The starting design was a 63-residue minibinder that laid two helices across a mostly helical surface of an RNA-binding protein from Cyanophyceae.

Target sequence: MDATRGQQWLEKFLTLAGMPATVAVDVDKVETEGSCWLTVDAASLSPLQIESLIGEGGKALDATQYLANTILNLSCEPDERQAFTLELDNYRVRRQAELQRLADEAAAHVRETGDEFEIKSLSSAERRQVHTLFQDLDDLETESRGKEPDRRLVVRQKQES

Starting design: MTAFERLMLDIKIFFDKPIRFLDTLKEGGIIDAEEVQAAIEGLRMLHISITKNVIDEHRREEQ

A model of the two together, with the target as the first chain:
Amino acid sequence: MDATRGQQWLEKFLTLAGMPATVAVDVDKVETEGSCWLTVDAASLSPLQIESLIGEGGKALDATQYLANTILNLSCEPDERQAFTLELDNYRVRRQAELQRLADEAAAHVRETGDEFEIKSLSSAERRQVHTLFQDLDDLETESRGKEPDRRLVVRQKQES
Amino acid sequence: MTAFERLMLDIKIFFDKPIRFLDTLKEGGIIDAEEVQAAIEGLRMLHISITKNVIDEHRREEQ
Repeated sequence: MDATRGQQWLEKFLTLAGMPATVAVDVDKVETEGSCWLTVDAASLSPLQIESLIGEGGKALDATQYLANTILNLSCEPDERQAFTLELDNYRVRRQAELQRLADEAAAHVRETGDEFEIKSLSSAERRQVHTLFQDLDDLETESRGKEPDRRLVVRQKQES
Repeated sequence: MTAFERLMLDIKIFFDKPIRFLDTLKEGGIIDAEEVQAAIEGLRMLHISITKNVIDEHRREEQ
């Protein structure tokens, strides 16, 4: 397993995009989180470059991550494939906290009123993250409805029978 | 062609290839069309932002 191939790809990507930066690799996250984390060192980037790389709602960072996973695994045998997570400026940490807050708000609403709650403006990956927050709950469930860009996550009371 | 014009062209070429690659995967039905479409839109967003930053830096250098 080549631990540096993701690092090399992302550093080359950033250089070609005009925003050269070094990338730190955390292979220990493979064991604990199932993906190799590639963290862009923001020290050489201006605030505008950081904003561009993350994009509105993290969409640029998510897209770069998707591209990395697609390209880096295209020629790999199944047992050589590696999931990569791209991080910049602690964006993933801050976004996870916000998603937890939205999930808590939705749960409170459904529990207090019995009415469904729609969470809009989530990426496909974010809908999966929020769905996971509800998976172990006995009383609530989630479902995605609609088509992009208006696809939303619906939280509702779980039906027994 | 000026150095600025060459840089703008290089950036455009750099983004055209991965976007076209992902669009082909979407059209072929190989993987989740919603995820691929979101990735294409994110790369376009990134391309626009980088282009704007380069244009703004060029204007400052000429002042």

All structures and binding effects described here were computed, not measured.

On the binder's first helix, Phe14 rested against the target's Phe13, Leu16 and Ala17, while Pro18, Phe21 and Leu22 followed the target helix from Tyr66 to Leu74. The connecting loop and the start of the second helix gathered around target Tyr66. Further along, binder Leu43 met target Ala63 and Leu67, and binder Leu46 sat among target Phe13, Ser52, Leu53 and Ala60. Each variant was built from and compared with the best design so far, called the reference.

## Variant 1: Glu34Gly

The Glu34Gly variant looked like a worse binder than the reference in the predictions. Binder Glu34 had touched target Glu148 despite their like charges, but removing it left no reliable pose. Glycine's flexibility may have weakened the second helix, outweighing any relief from repulsion.

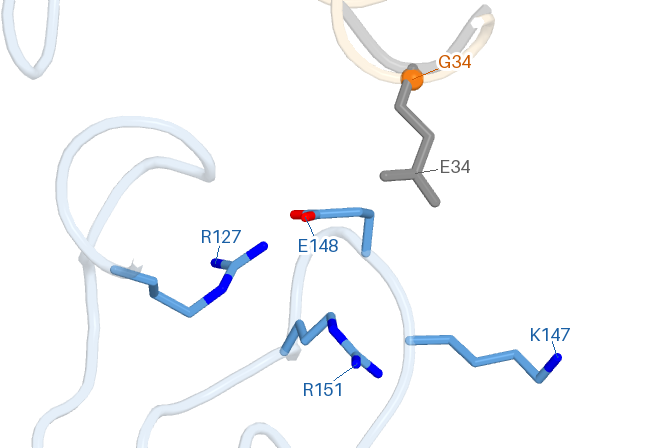
Glu34Gly, with the old side chain in gray, the new residue in orange, and target Arg127, Lys147, Glu148 and Arg151 in blue. Only one of the repeated predictions is pictured each time, with dashes for its possible hydrogen bonds; the discussion ignores those that don't recur across predictions.

## Variant 2: Glu35Asp

The predicted effect of Glu35Asp was stronger binding, and this became the reference. Both acids packed against target Tyr66. The shorter one may fit there more comfortably, though the contacts did not show why.

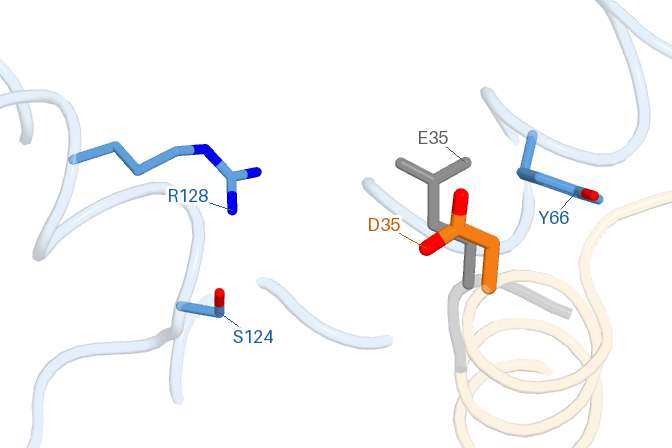
Glu35Asp beside target Tyr66, Ser124 and Arg128.

## Variant 3: Gly42Ile

The complex bearing Gly42Ile was predicted to be far looser. Binder Gly42 had just grazed target Lys59, Ala60 and Ala63, and the variant could not be placed with confidence. The helices probably approach too closely here for a branched side chain.

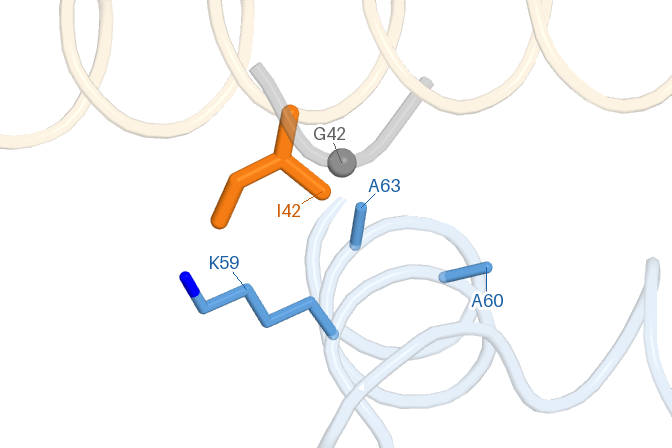
Gly42Ile facing target Lys59, Ala60 and Ala63.

## Variant 4: Gly42Met and Leu46Tyr

With Gly42Met and Leu46Tyr, the modelled binder looked far worse and had no dependable pose. Binder Leu46 had nestled against target Phe13, Ser52 and Leu53. Both edits added bulk, so either could have crowded the interface.

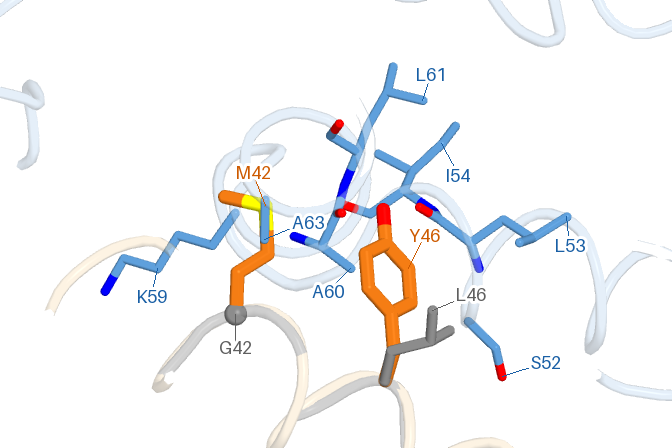
Gly42Met and Leu46Tyr laid onto the earlier pose, with target Ser52, Leu53, Lys59, Ala60 and Ala63.

## Variant 5: Met8Leu and Glu62Gln

Together, Met8Leu and Glu62Gln were expected to strengthen binding, and both were carried forward. Neither position held a steady contact with the target before or after, so the interface offered no explanation.

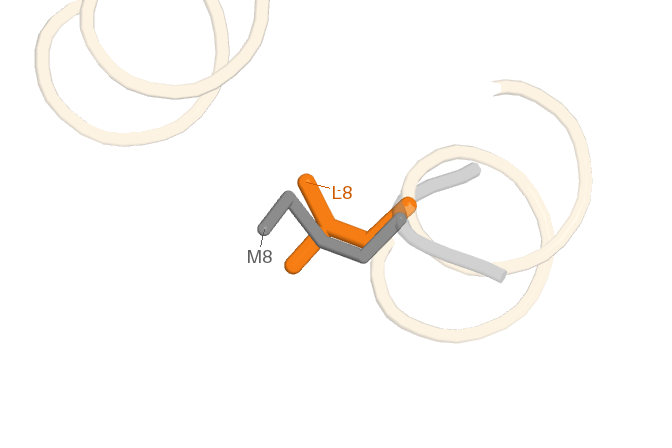
Met8Leu, with no target residue near enough to draw.

## Variant 6: Leu46Val

The computed complex with Leu46Val was far looser, and its geometry was uncertain. Valine is still hydrophobic, but it is shorter and less suited to a helix. It probably could not reproduce leucine's fit against target Phe13, Ser52 and Leu53.

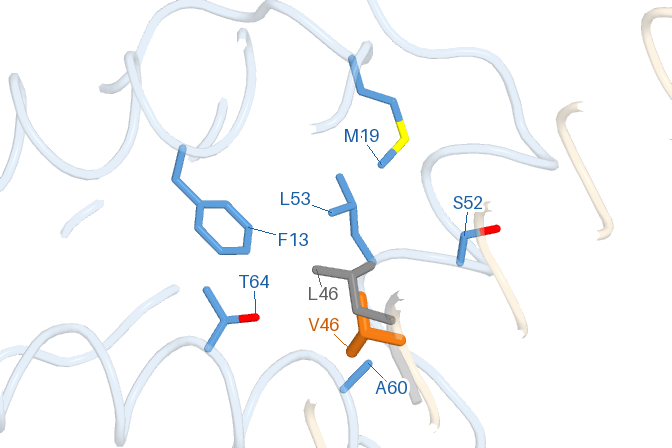
Leu46Val among target Phe13, Met19, Ser52 and Leu53.

## Variant 7: Phe14Trp and Met45Lys

The variant with Phe14Trp and Met45Lys looked like a worse binder when modelled. Tryptophan kept phenylalanine's partners and added a hydrogen bond to the backbone of target Phe13. Lysine, however, lost methionine's packing on target Gly55, Glu56 and Lys59, and binder Phe21 left target Leu67. New packing by binder Phe15 and Leu22 apparently did not compensate, and neither edit could be singled out.

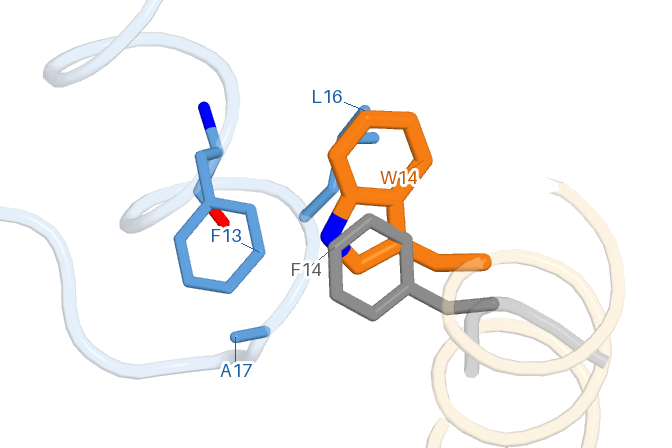
Phe14Trp against target Phe13, Leu16 and Ala17.

## Variant 8: Asp32Leu and Ser49Asn

The predicted effect of Asp32Leu with Ser49Asn was much weaker binding. In the binder's loop, position 32 lost a faint touch on target Tyr66. Asn49 still met target Ser52 but lacked serine's hydrogen bond, and binder Leu46 traded that same target residue for Ala60. A disturbed fit around target Ser52 is plausible, although the loop edit may also have mattered.

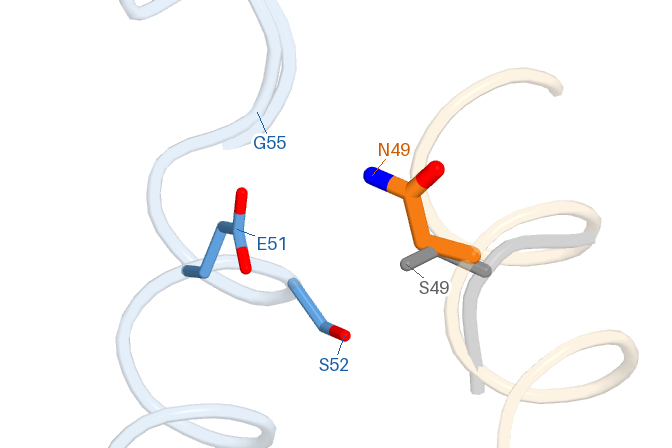
Ser49Asn near target Glu51, Ser52 and Gly55.

## Variant 9: Pro18Ile and Asn53Trp

The complex bearing Pro18Ile and Asn53Trp was predicted to be about as tight as the reference, which stayed in place. Binder Ile18 kept proline's contact with target Leu67. Trp53 exchanged a hydrogen bond to target Ser52 for packing on target Met19, Leu48 and Gln49. Elsewhere, binder Ile11 and Phe15 gained contacts while Phe21, Leu22 and Leu46 lost some, so the changes may have cancelled.

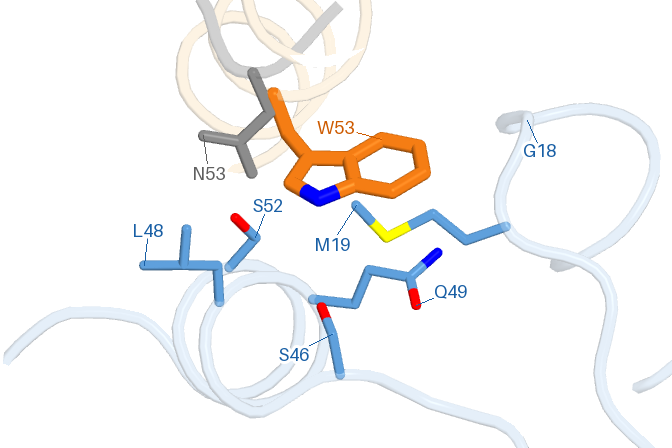
Asn53Trp with target Met19, Leu48, Gln49 and Ser52.

## Variant 10: Asp35Leu and Leu43Pro

With Asp35Leu and Leu43Pro, the predicted binder looked far worse and found no convincing placement. The old residues had touched target Tyr66 and Ala63, respectively. Proline in mid-helix interrupts backbone hydrogen bonding, making it the likelier cause, though it was not tested alone.

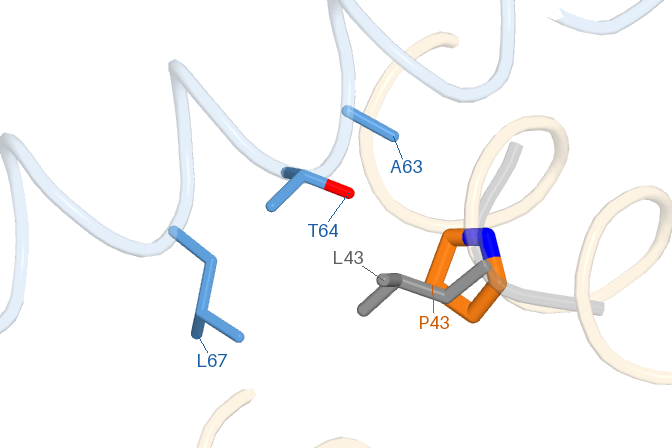
Leu43Pro laid onto the earlier pose, with target Ala63, Thr64 and Leu67.

## Variant 11: Glu27Lys and Val36Gly

The computed effect of Glu27Lys with Val36Gly was stronger binding, and the pair joined the reference. Binder position 27 had no lasting target contact in either form. Gly36 only brushed target Tyr66, where valine had packed, while binder Leu22 gained a contact with target Thr70. Less bulk may have let the binder settle differently, but the charge reversal could also have helped.

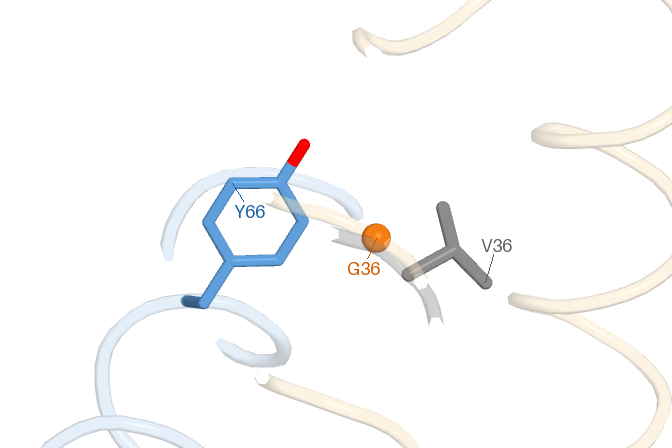
Val36Gly beside target Tyr66.

## Variant 12: Phe14His and Pro18Asn

The modelled complex with Phe14His and Pro18Asn was about as tight as before, and neither edit was kept. Histidine covered the same patch as phenylalanine and hydrogen-bonded to the backbone of target Phe13, while asparagine stayed on target Leu67. Both sites seemed to tolerate more polar side chains.

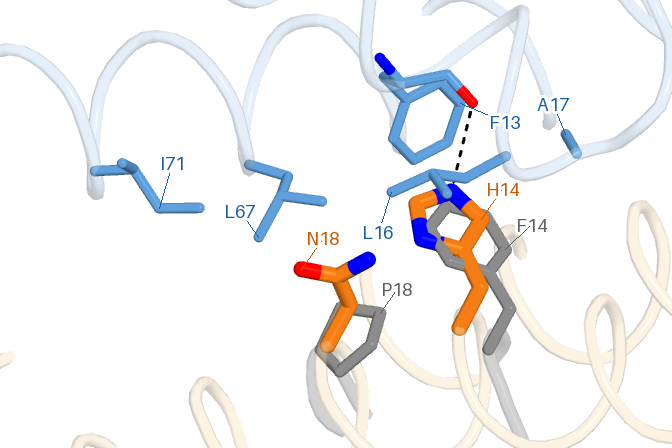
Phe14His and Pro18Asn with target Phe13, Leu16, Ala17 and Leu67.

## Variant 13: Pro18Asn and Thr51Val

The variant with Pro18Asn and Thr51Val looked neither better nor worse in the predictions and was set aside. Binder Asn18 again met target Leu67. Neither threonine nor the similarly shaped valine engaged the target steadily, which fits the unchanged outcome.

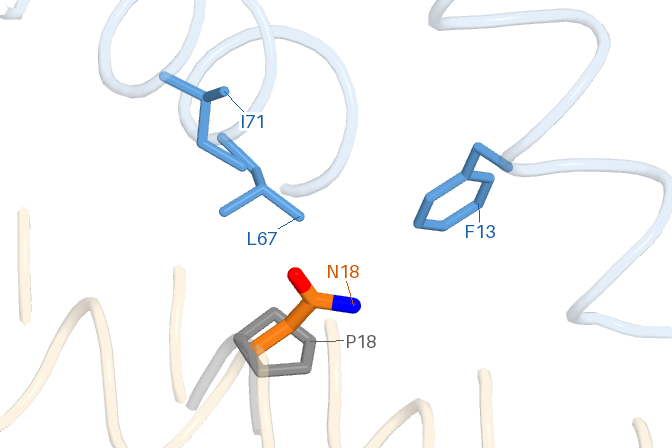
Pro18Asn near target Phe13, Leu67 and Ile71.

## Variant 14: Leu43Tyr and Leu46Gln

Leu43Tyr with Leu46Gln was expected to weaken binding greatly, and no trustworthy pose emerged. Between them, the leucines had covered target Ala63, Phe13, Ser52 and Leu53. A bulky ring and a polar amide may each suit this largely nonpolar surface poorly.

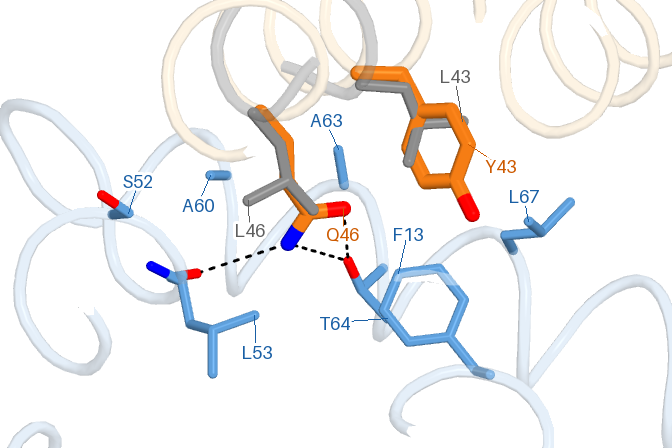
Leu43Tyr and Leu46Gln facing target Phe13, Ser52, Leu53 and Ala63.

## Variant 15: Pro18Asn

With Pro18Asn alone, the predicted complex was about as tight as the reference, which was retained. Contact with target Leu67 survived. As in both earlier Pro18Asn variants, binder Ile11 reached target Ala17 and binder Leu46 reached target Ala60, while binder Met45 left target Gly55 and Lys59. This edit was thus enough for that rearrangement.

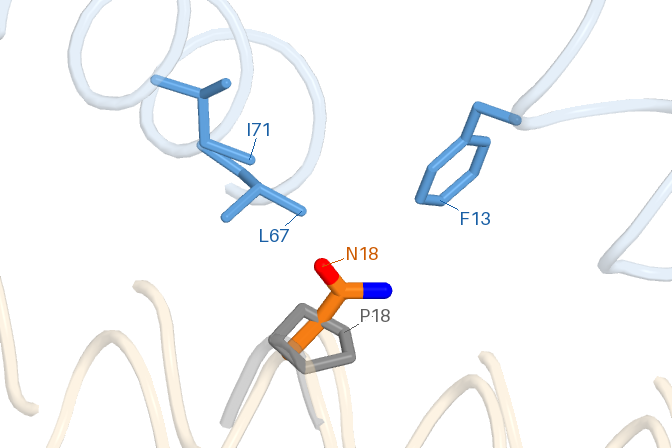
Pro18Asn with target Phe13, Leu67 and Ile71.

## Variant 16: Leu43Arg and Leu46Val

The variant with Leu43Arg and Leu46Val looked like a far worse binder in the modelling, with no clear pose. Leu46Val had already been very costly alone. Arginine put a charge where leucine had met target Ala63, but any added penalty could not be separated out.

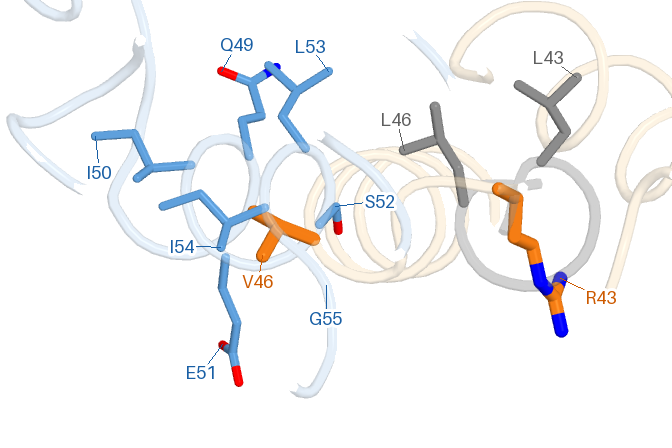
Leu43Arg and Leu46Val laid onto the earlier pose, with target Gln49 through Gly55.

## Variant 17: Phe14Val and Asp35Ile

Phe14Val with Asp35Ile left predicted binding neither stronger nor weaker, and was not adopted. Valine still reached target Phe13, Leu16 and Ala17, and isoleucine still met target Tyr66. Binder Phe15 picked up target Phe13, perhaps making up for the missing ring.

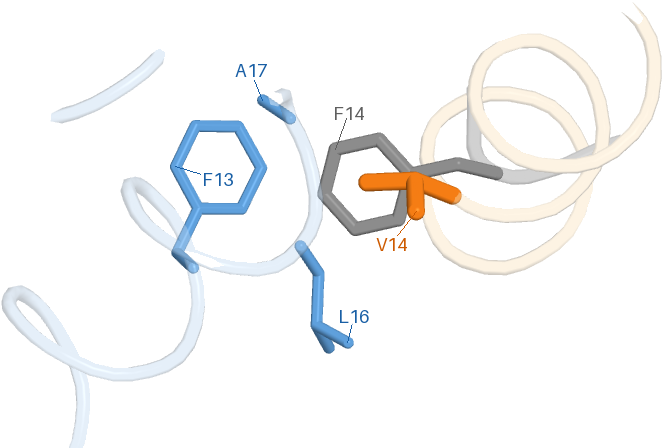
Phe14Val against target Phe13, Leu16 and Ala17.

## Variant 18: Arg20Lys and Met45Leu

The complex bearing Arg20Lys and Met45Leu was computed to be about equally tight, so the reference stood. Binder position 20 stayed positive and without a steady target partner. Leu45 only skimmed target Lys59, suggesting that methionine's broader packing on target Gly55, Glu56 and Lys59 was dispensable.

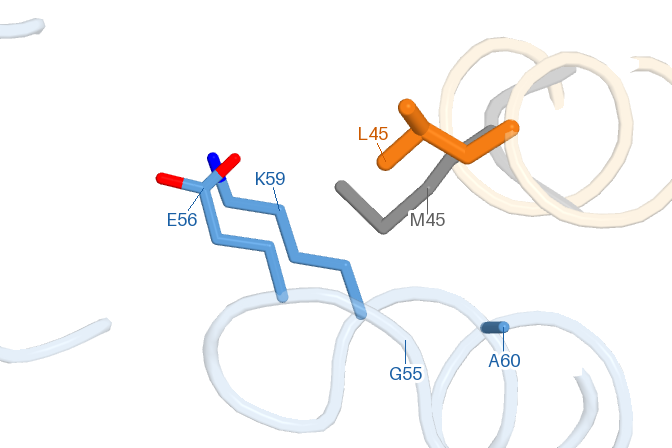
Met45Leu near target Gly55, Glu56, Lys59 and Ala60.

## Variant 19: Pro18Met and Phe21Met

With Pro18Met and Phe21Met, the predicted binder looked neither better nor worse, and the edits were not kept. Binder Met18 held on to target Leu67. Binder Phe21 had spanned target Leu67, Thr70, Ile71 and Leu74, whereas Met21 reached only Ile71. New contacts from binder Ile11 and Leu46 may have offset the loss.

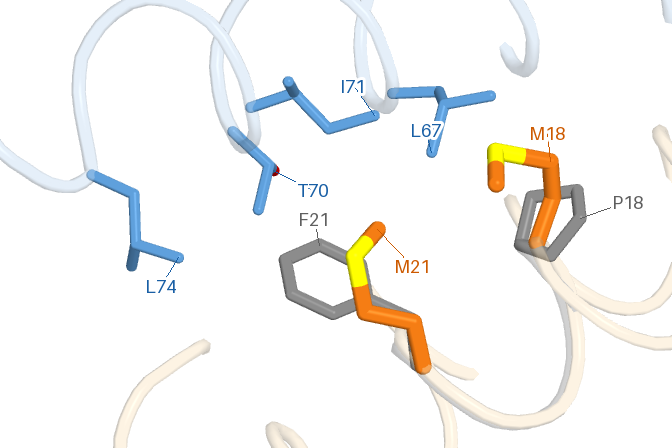
Pro18Met and Phe21Met along target Leu67, Thr70, Ile71 and Leu74.

## The best design and what the target wants

Variant 11 ranked best overall, carrying Met8Leu, Glu27Lys, Glu35Asp, Val36Gly and Glu62Gln. It was predicted to bind far better than the starting design, with a confidently modelled interface.

Final design: MTAFERLLLDIKIFFDKPIRFLDTLKKGGIIDAEDGQAAIEGLRMLHISITKNVIDEHRREQQ

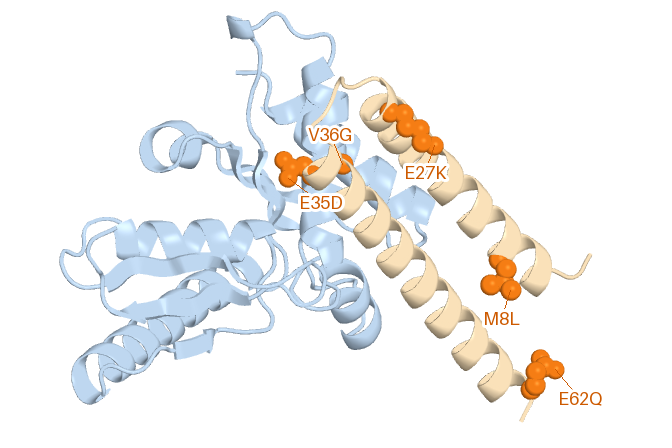
The final complex, with the target in pale blue, the binder in pale orange and the side chains that differ from the start as orange spheres.

Above all, the predictions favor a close fit along the binder's second helix. That means leucine at position 46, against target Phe13, Ser52 and Leu53, and glycine at 42, where the helices draw together. They also support keeping binder Leu43 on target Ala63 and the small, hydrogen-bonding Ser49 on target Ser52, although those positions were changed only in paired edits.

Around target Tyr66, the predictions favor aspartate over glutamate at binder position 35, though isoleucine was tolerated in one pair. Glycine at 36 was favored alongside lysine at 27.

The first helix allows more freedom. Binder position 14 covered target Phe13, Leu16 and Ala17 as phenylalanine, histidine or valine, position 18 met target Leu67 with polar or nonpolar side chains, and position 21 accepted hydrophobic methionine in a paired edit. Extra hydrogen bonds or packing did not reliably improve predicted binding.

The changes to avoid, by these predictions, are bulk at binder position 42, a shorter side chain at 46 and glycine at 34, and probably also large or polar replacements for Leu43 and Leu46, or proline in the middle of the second helix.